The target is mitochondrial glutaredoxin-related protein 5 from an arthropod: MAFSLAGRLGLATTTALLRSPAAATAAAAAASSPLRLLCTASIADKISKLVKEDKVVVFMKGVPENPRCGFSNAVVQVLRMHGVDYSAHNVLEDEALRQGIKDFSNWPTIPQVYIDGQFVGGCDILLQMHQNGELVDELAKVGIKSLLVDAASSAEGSTNEKQEKR

The starting design is a 66-residue minibinder: MSRRRYRRLLDIFAREFLRMRREQRRLYRRLERLFGSDFLSAEEFDDLFAEVFMDFGEEFEEAAAQ

The binder lays two helices across the site. Helix 1 meets target M81 and the helical stretch from C123 to Q131. Helix 2 runs from target K61, R98 and K102, past the C69 loop, and along F71 to M81. All structures and effects described here are inferred by computation, and none is measured. Each variant is made from the best design so far, called the parent sequence, and every replacement is in the binder.

Problem: What is the likely effect of F53M, F56L and F60N?

Solution: Likely a large loss in binding. In helix 2 of the parent sequence, F53 rests on target G70 and F71, F56 on A74 and Q77, and F60 on M81. The variant has no reliable placement on the target. Removing these rings together probably strips away too much nonpolar surface, though their separate shares are unknown.

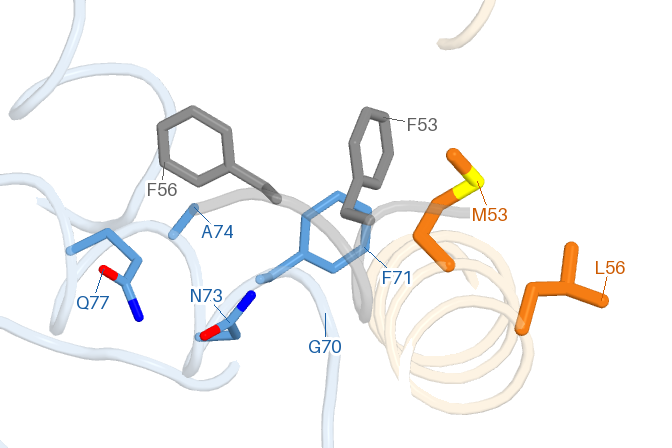
F56L and F53M near target G70, F71, A74 and Q77, with old side chains gray, new ones orange and target residues blue. Each close-up shows one of several predicted models, with close polar atoms joined by dashes; only those that persist from model to model count as bonds in the text.

Problem: Are F39N, E43Q and A64W together expected to enhance or reduce affinity?

Solution: They are expected to reduce it sharply, and no dependable complex emerges. Binder F39, in the loop, has no lasting contact, and A64 only grazes target R80. Binder E43, however, forms salt bridges with target K61, R98 and K102. Neutral glutamine cannot balance that positive cluster, a plausible cause, although the bulky tryptophan may also matter.

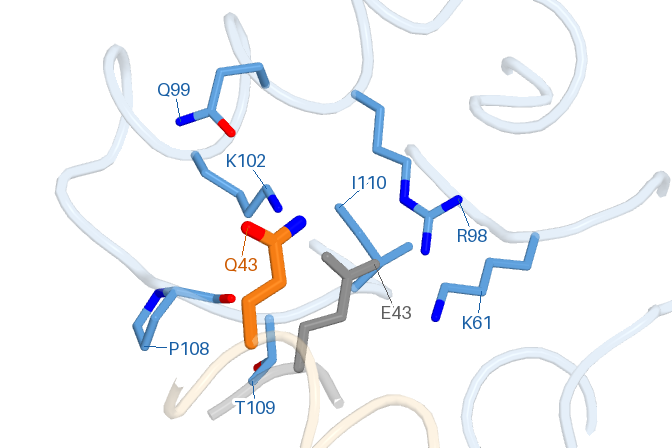
E43Q beside target K61, R98 and K102.

Problem: Is the F35W, E43T, D46F variant predicted to retain less affinity than the parent sequence?

Solution: Yes, far less, and its position on the target is unresolved. Binder F35 makes no stable contact, while D46 lies against target F71. A phenylalanine might suit that aromatic neighbor, but together with E43T it removes much of the negative charge from this part of helix 2. Lost charge pairing may again be responsible.

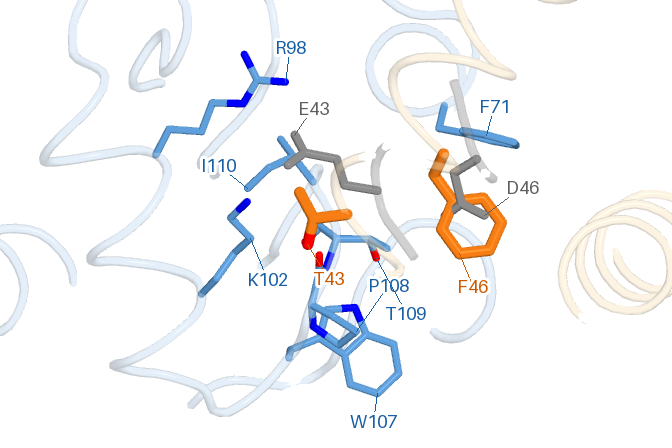
E43T and D46F with target F71, R98 and K102.

Problem: Relative to the parent sequence, is the F35Y, F39N, A64V variant modelled as a tighter or looser binder?

Solution: Much tighter, and it becomes the parent sequence. Binder positions 35 and 39 remain out of steady contact. Where A64 grazes target R80, the larger V64 reaches nonpolar M81. The binder also shifts: its L10 gains target V78, F13 gains A74, and D47 pairs with R98. Meanwhile binder A50 leaves target F71, and backbone hydrogen bonds from binder D11 to Q131 and F53 to N73 disappear. The valine contact could help, but no replacement can take sole credit.

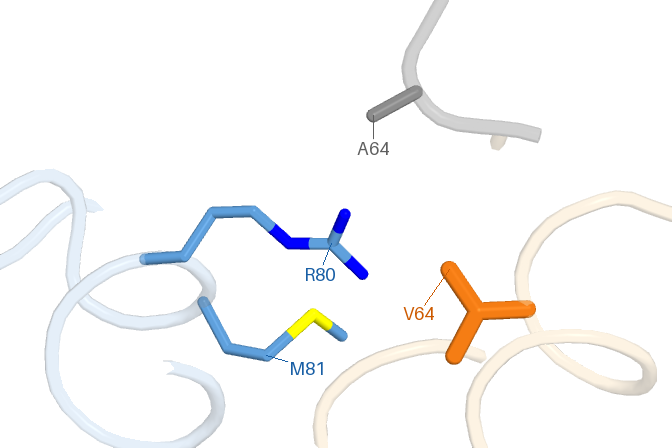
A64V next to target R80 and M81.

Problem: What is the likely effect of L10I, F17Y and D46S?

Solution: Likely a large loss in binding, with no convincing bound arrangement. Binder L10 nestles among target V78, M81 and H130, F17 among F71, A74, C123 and L127, and D46 against F71. Isoleucine branches closer to the backbone, tyrosine brings a hydroxyl into a largely nonpolar patch, and serine is shorter and uncharged. Any of these could spoil the fit.

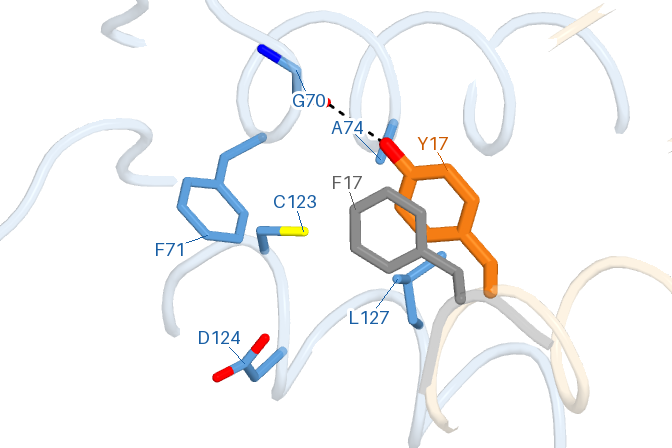
F17Y among target F71, A74, C123 and L127.

Problem: Are D47E, A50H and F60R expected to enhance or reduce affinity?

Solution: A steep reduction is expected, and the binder finds no trustworthy position. Binder D47 pairs with target K61 and R98, and F60 covers Q77 and M81. Binder A50 touches target C69, close enough for a backbone-to-backbone hydrogen bond with G70. Histidine may crowd that approach, while glutamate lengthens the reach of the charge and arginine replaces a nonpolar ring.

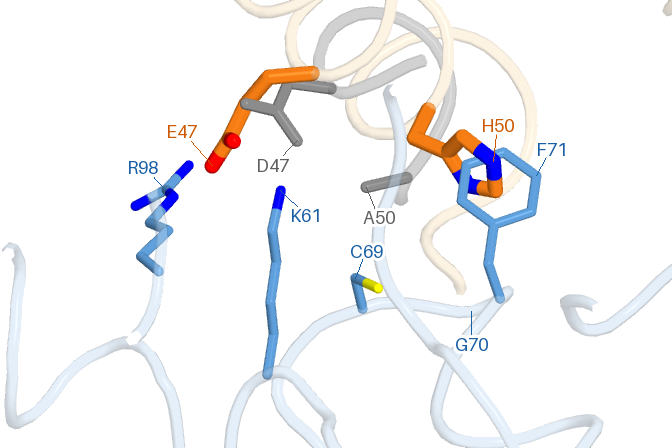
A50H and D47E near target K61, C69, G70 and R98.

Problem: Does the R15K, F60M variant retain less predicted affinity than the parent sequence?

Solution: Yes, much less. Binder position 15 only brushes target Q131 with either residue, but M60 loses the ring's contacts with Q77 and M81. The binder shifts, its F17 trading target A74 for D124, while D47 loses R98 and A50 loses C69. This suggests that a flexible nonpolar chain is a poor substitute for the ring at 60.

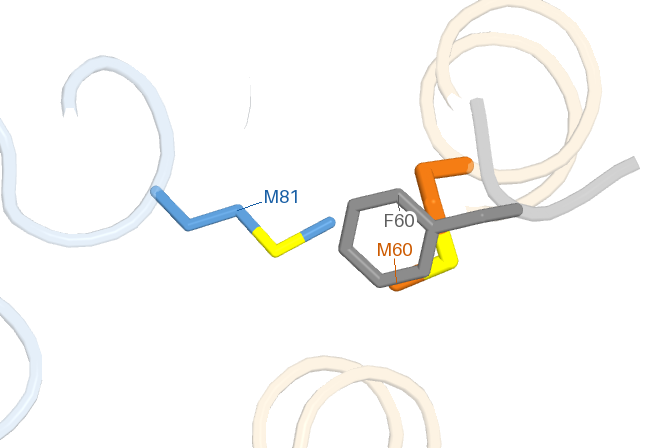
F60M beside target M81.

Problem: Is the R21N, E61D variant predicted to bind more tightly or more loosely than the parent sequence?

Solution: Far more loosely, with no credible docking. Binder R21 lies along target F71 and forms a salt bridge with D124, while E61 hydrogen-bonds to N73 and leans on Q77. Both replacements shorten the side chain, and asparagine also drops the charge, so those partners may be out of reach.

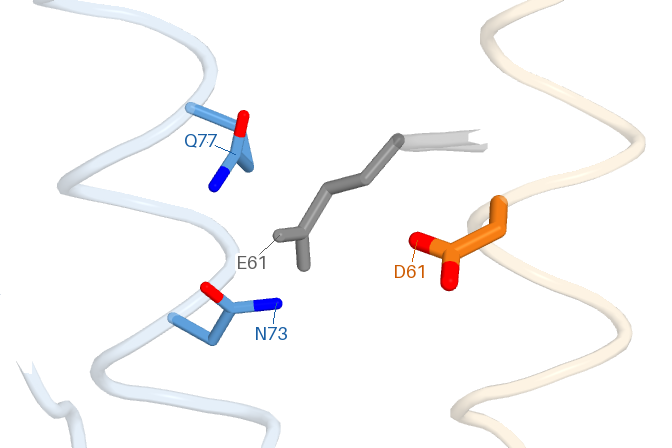
E61D with target N73 and Q77.

Problem: What is the likely effect of A14K and R15H?

Solution: Likely a large loss in binding, and the complex cannot be modelled with confidence. Binder A14 tucks against target L127 and Q131, whereas R15 scarcely meets Q131. A long, charged lysine in the space of a methyl group is the more obvious suspect, but it is not tested alone.

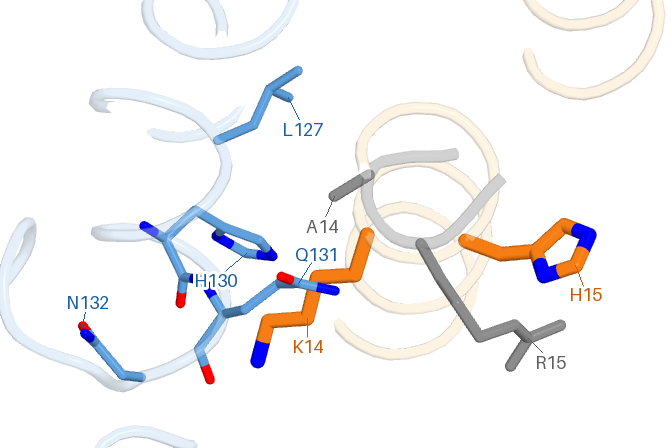
A14K and R15H near target L127 and Q131.

Problem: Are Y6R and D38E expected to enhance or reduce affinity?

Solution: They are expected to enhance it, and this variant is the new parent sequence. Binder Y6 touches target M81, and R6 keeps that contact while adding L148. Arginine's long hydrocarbon stem can lie against nonpolar residues with its charged tip exposed, which may explain the gain. Loop position 38 has no steady contact before or after, though an indirect contribution is possible.

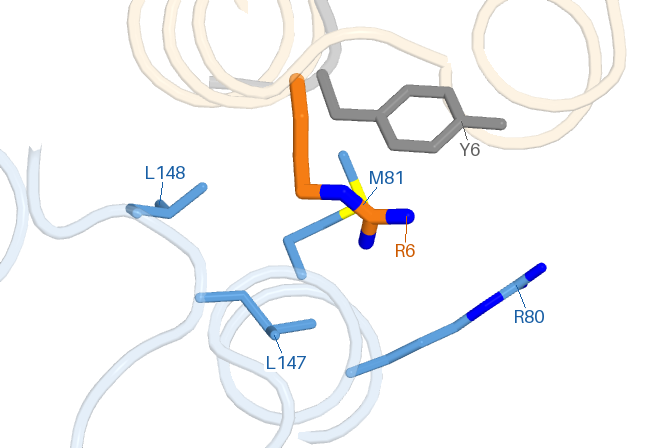
Y6R beside target M81, L147 and L148.

Problem: Is the L18W, E61H variant predicted to retain less affinity than the parent sequence?

Solution: Yes, considerably less. Binder L18 contacts target D124, L127 and Q128. W18 keeps D124 and adds a hydrogen bond to Q131, but leaves the others. H61 gives up the hydrogen bond to target N73 and merely skims Q77 and R80. Binder R6 gains target L147, while A14 loses L127. The new contacts apparently fail to repay the losses.

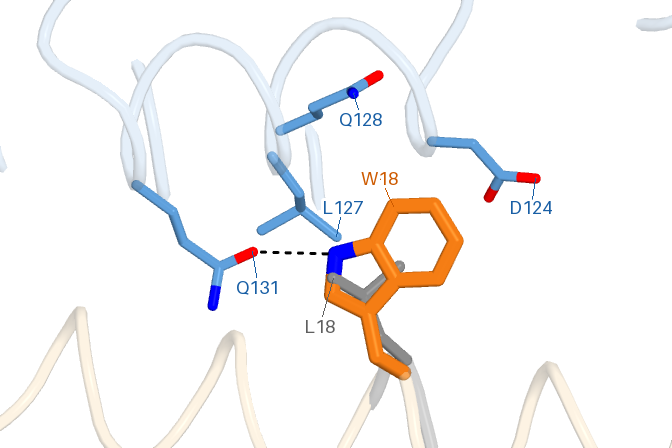
L18W with target D124, L127, Q128 and Q131.

Problem: Relative to the parent sequence, is the F17V, L18Y, F60E variant modelled as tighter or looser?

Solution: Much looser, with no well-defined binding mode. Binder F17 and L18 both cover target L127, and F60 covers M81. Valine probably leaves a gap, tyrosine adds bulk, and glutamate brings charge to a nonpolar contact, so both helices may suffer.

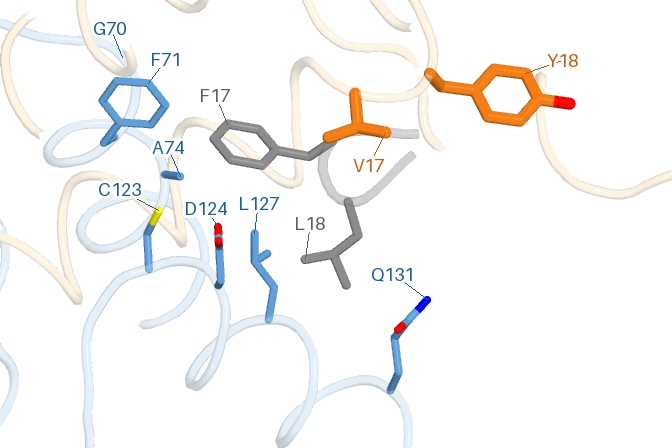
F17V and L18Y near target F71, C123, D124 and L127.

Problem: What is the likely effect of A50S and E62A?

Solution: Likely no real change in binding, so the parent sequence stays. Like alanine, binder S50 touches target C69 and hydrogen-bonds to the G70 backbone, presumably because it is small enough to fit. Position 62 has no regular partner either way. Binder E61 gains a hydrogen bond to target Q77, while M54 loses P67.

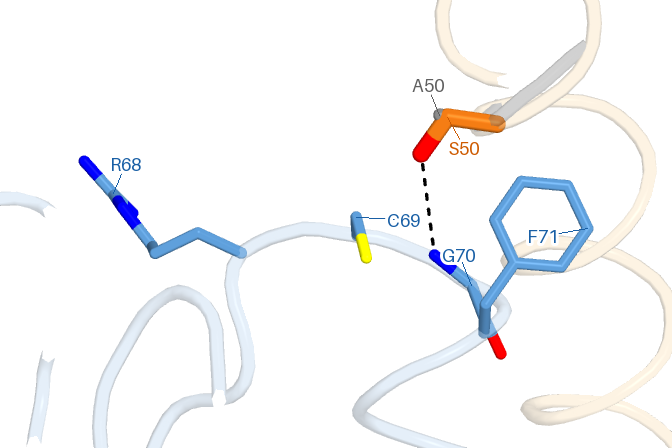
A50S against target C69 and G70.

Problem: Are L40I and E58R expected to enhance or reduce affinity?

Solution: They are expected to do neither, and are not kept. Binder loop position 40 stays out of steady contact, and R58 loses the glutamate's faint touch on target N73. The binder shifts and its E61 adds a hydrogen bond to target Q77. Even a charge reversal seems tolerable at so peripheral a position.

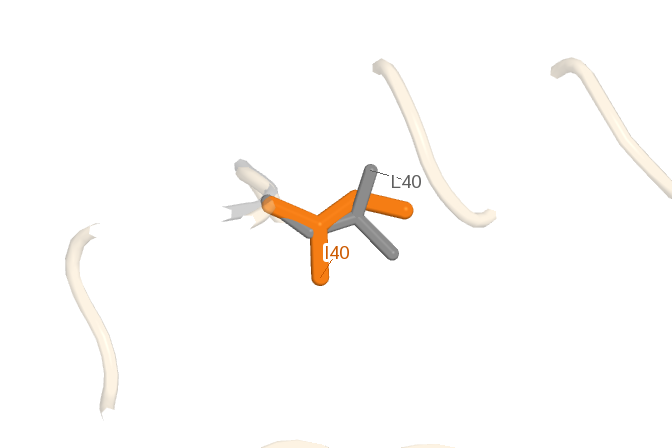
L40I, with no target residue near enough to draw.

Problem: Does the F53L, E61A variant retain less predicted affinity than the parent sequence?

Solution: Yes, far less. Binder L53 still meets target G70 and F71, but A61 cannot hydrogen-bond to N73 and hardly reaches Q77 or R80. Binder D47 also loses target R98, and A50 loses C69. The missing glutamate is a reasonable explanation, although leucine may fill the ring's place less well.

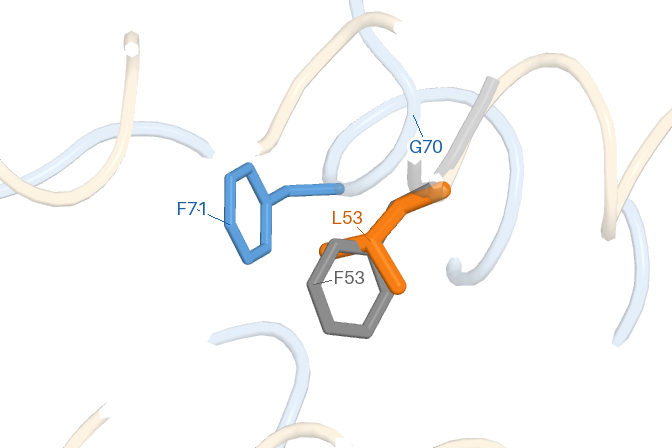
F53L against target G70 and F71.

Problem: Is the R6Y, Y35F, V64A variant predicted to be tighter or looser than the parent sequence?

Solution: Much looser. Restoring these starting residues removes binder position 6 from target L148 and position 64 from M81, while 35 remains without a steady partner. Binder A50 moves from target C69 to F71 and F56 gains Q77, but F17 loses A74 and D47 loses R98. Since N39 and E38 are still present, the loop replacements alone appear insufficient for the earlier gains.

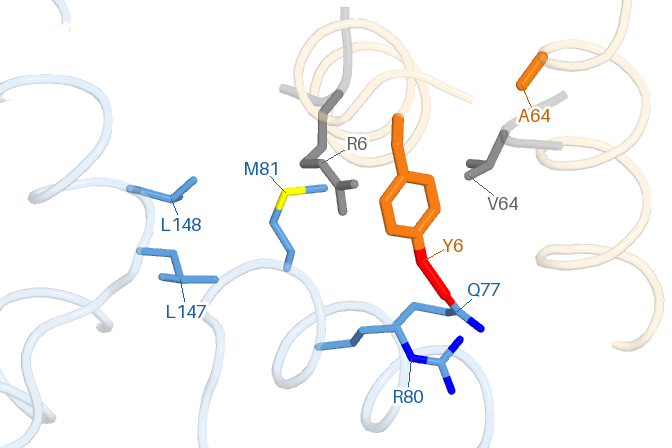
R6Y and V64A near target R80, M81 and L148.

Problem: What is the likely effect of D11N, A50S and M54F?

Solution: Likely no real change in binding, and the parent sequence stands. Binder N11 preserves the hydrogen bond to target H130, so charge seems unnecessary there. S50 bonds to the target G70 backbone but leaves C69. F54 keeps methionine's contacts with target P67, C69, G70 and N73, losing R68. Binder R7 gains a salt bridge to target D150, and E61 a hydrogen bond to Q77, without a clear net benefit.

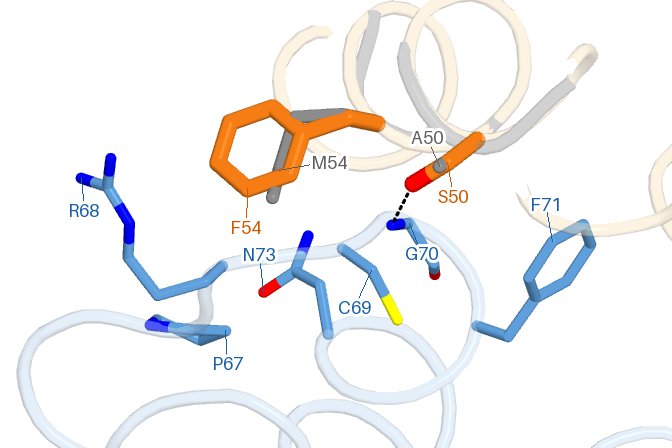
M54F and A50S along target P67 to N73.

The best design overall carries Y6R, F35Y, D38E, F39N and A64V, and is predicted to bind far better than the starting design: MSRRRRRRLLDIFAREFLRMRREQRRLYRRLERLYGSENLSAEEFDDLFAEVFMDFGEEFEEAVAQ

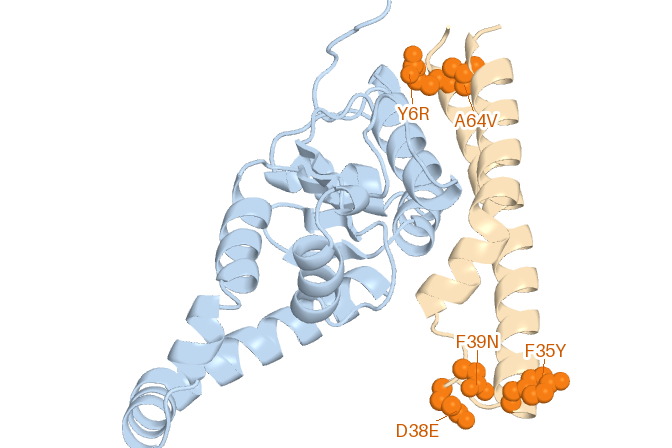
The final complex, with the target pale blue, the binder pale orange and side chains that differ from the start as orange spheres.

The predictions favor a nonpolar core spanning both binder helices, though grouped replacements make each position's role an inference. Binder L10, F13, F17 and L18 cover target V78, A74, F71 and L127, with F53 over G70 and F71. Target M81 is best covered by a ring at binder position 60, supported by valine at 64 and an arginine at 6 that also reaches L148. Small residues suit the close approaches: alanine at 14, and alanine or serine at 50.

Around this core, the predictions favor acidic binder E43 and D47 facing target K61, R98 and K102, basic R21 and R25 facing D124, and a full-length glutamate at 61 for N73. Binder positions 11, 40, 54, 58 and 62 accept the replacements tried. The changes to avoid are those seen in variants with weaker predicted binding: removing or altering the interface rings, adding bulk at 14, 18 or 50, neutralizing E43, and shortening R21 or E61.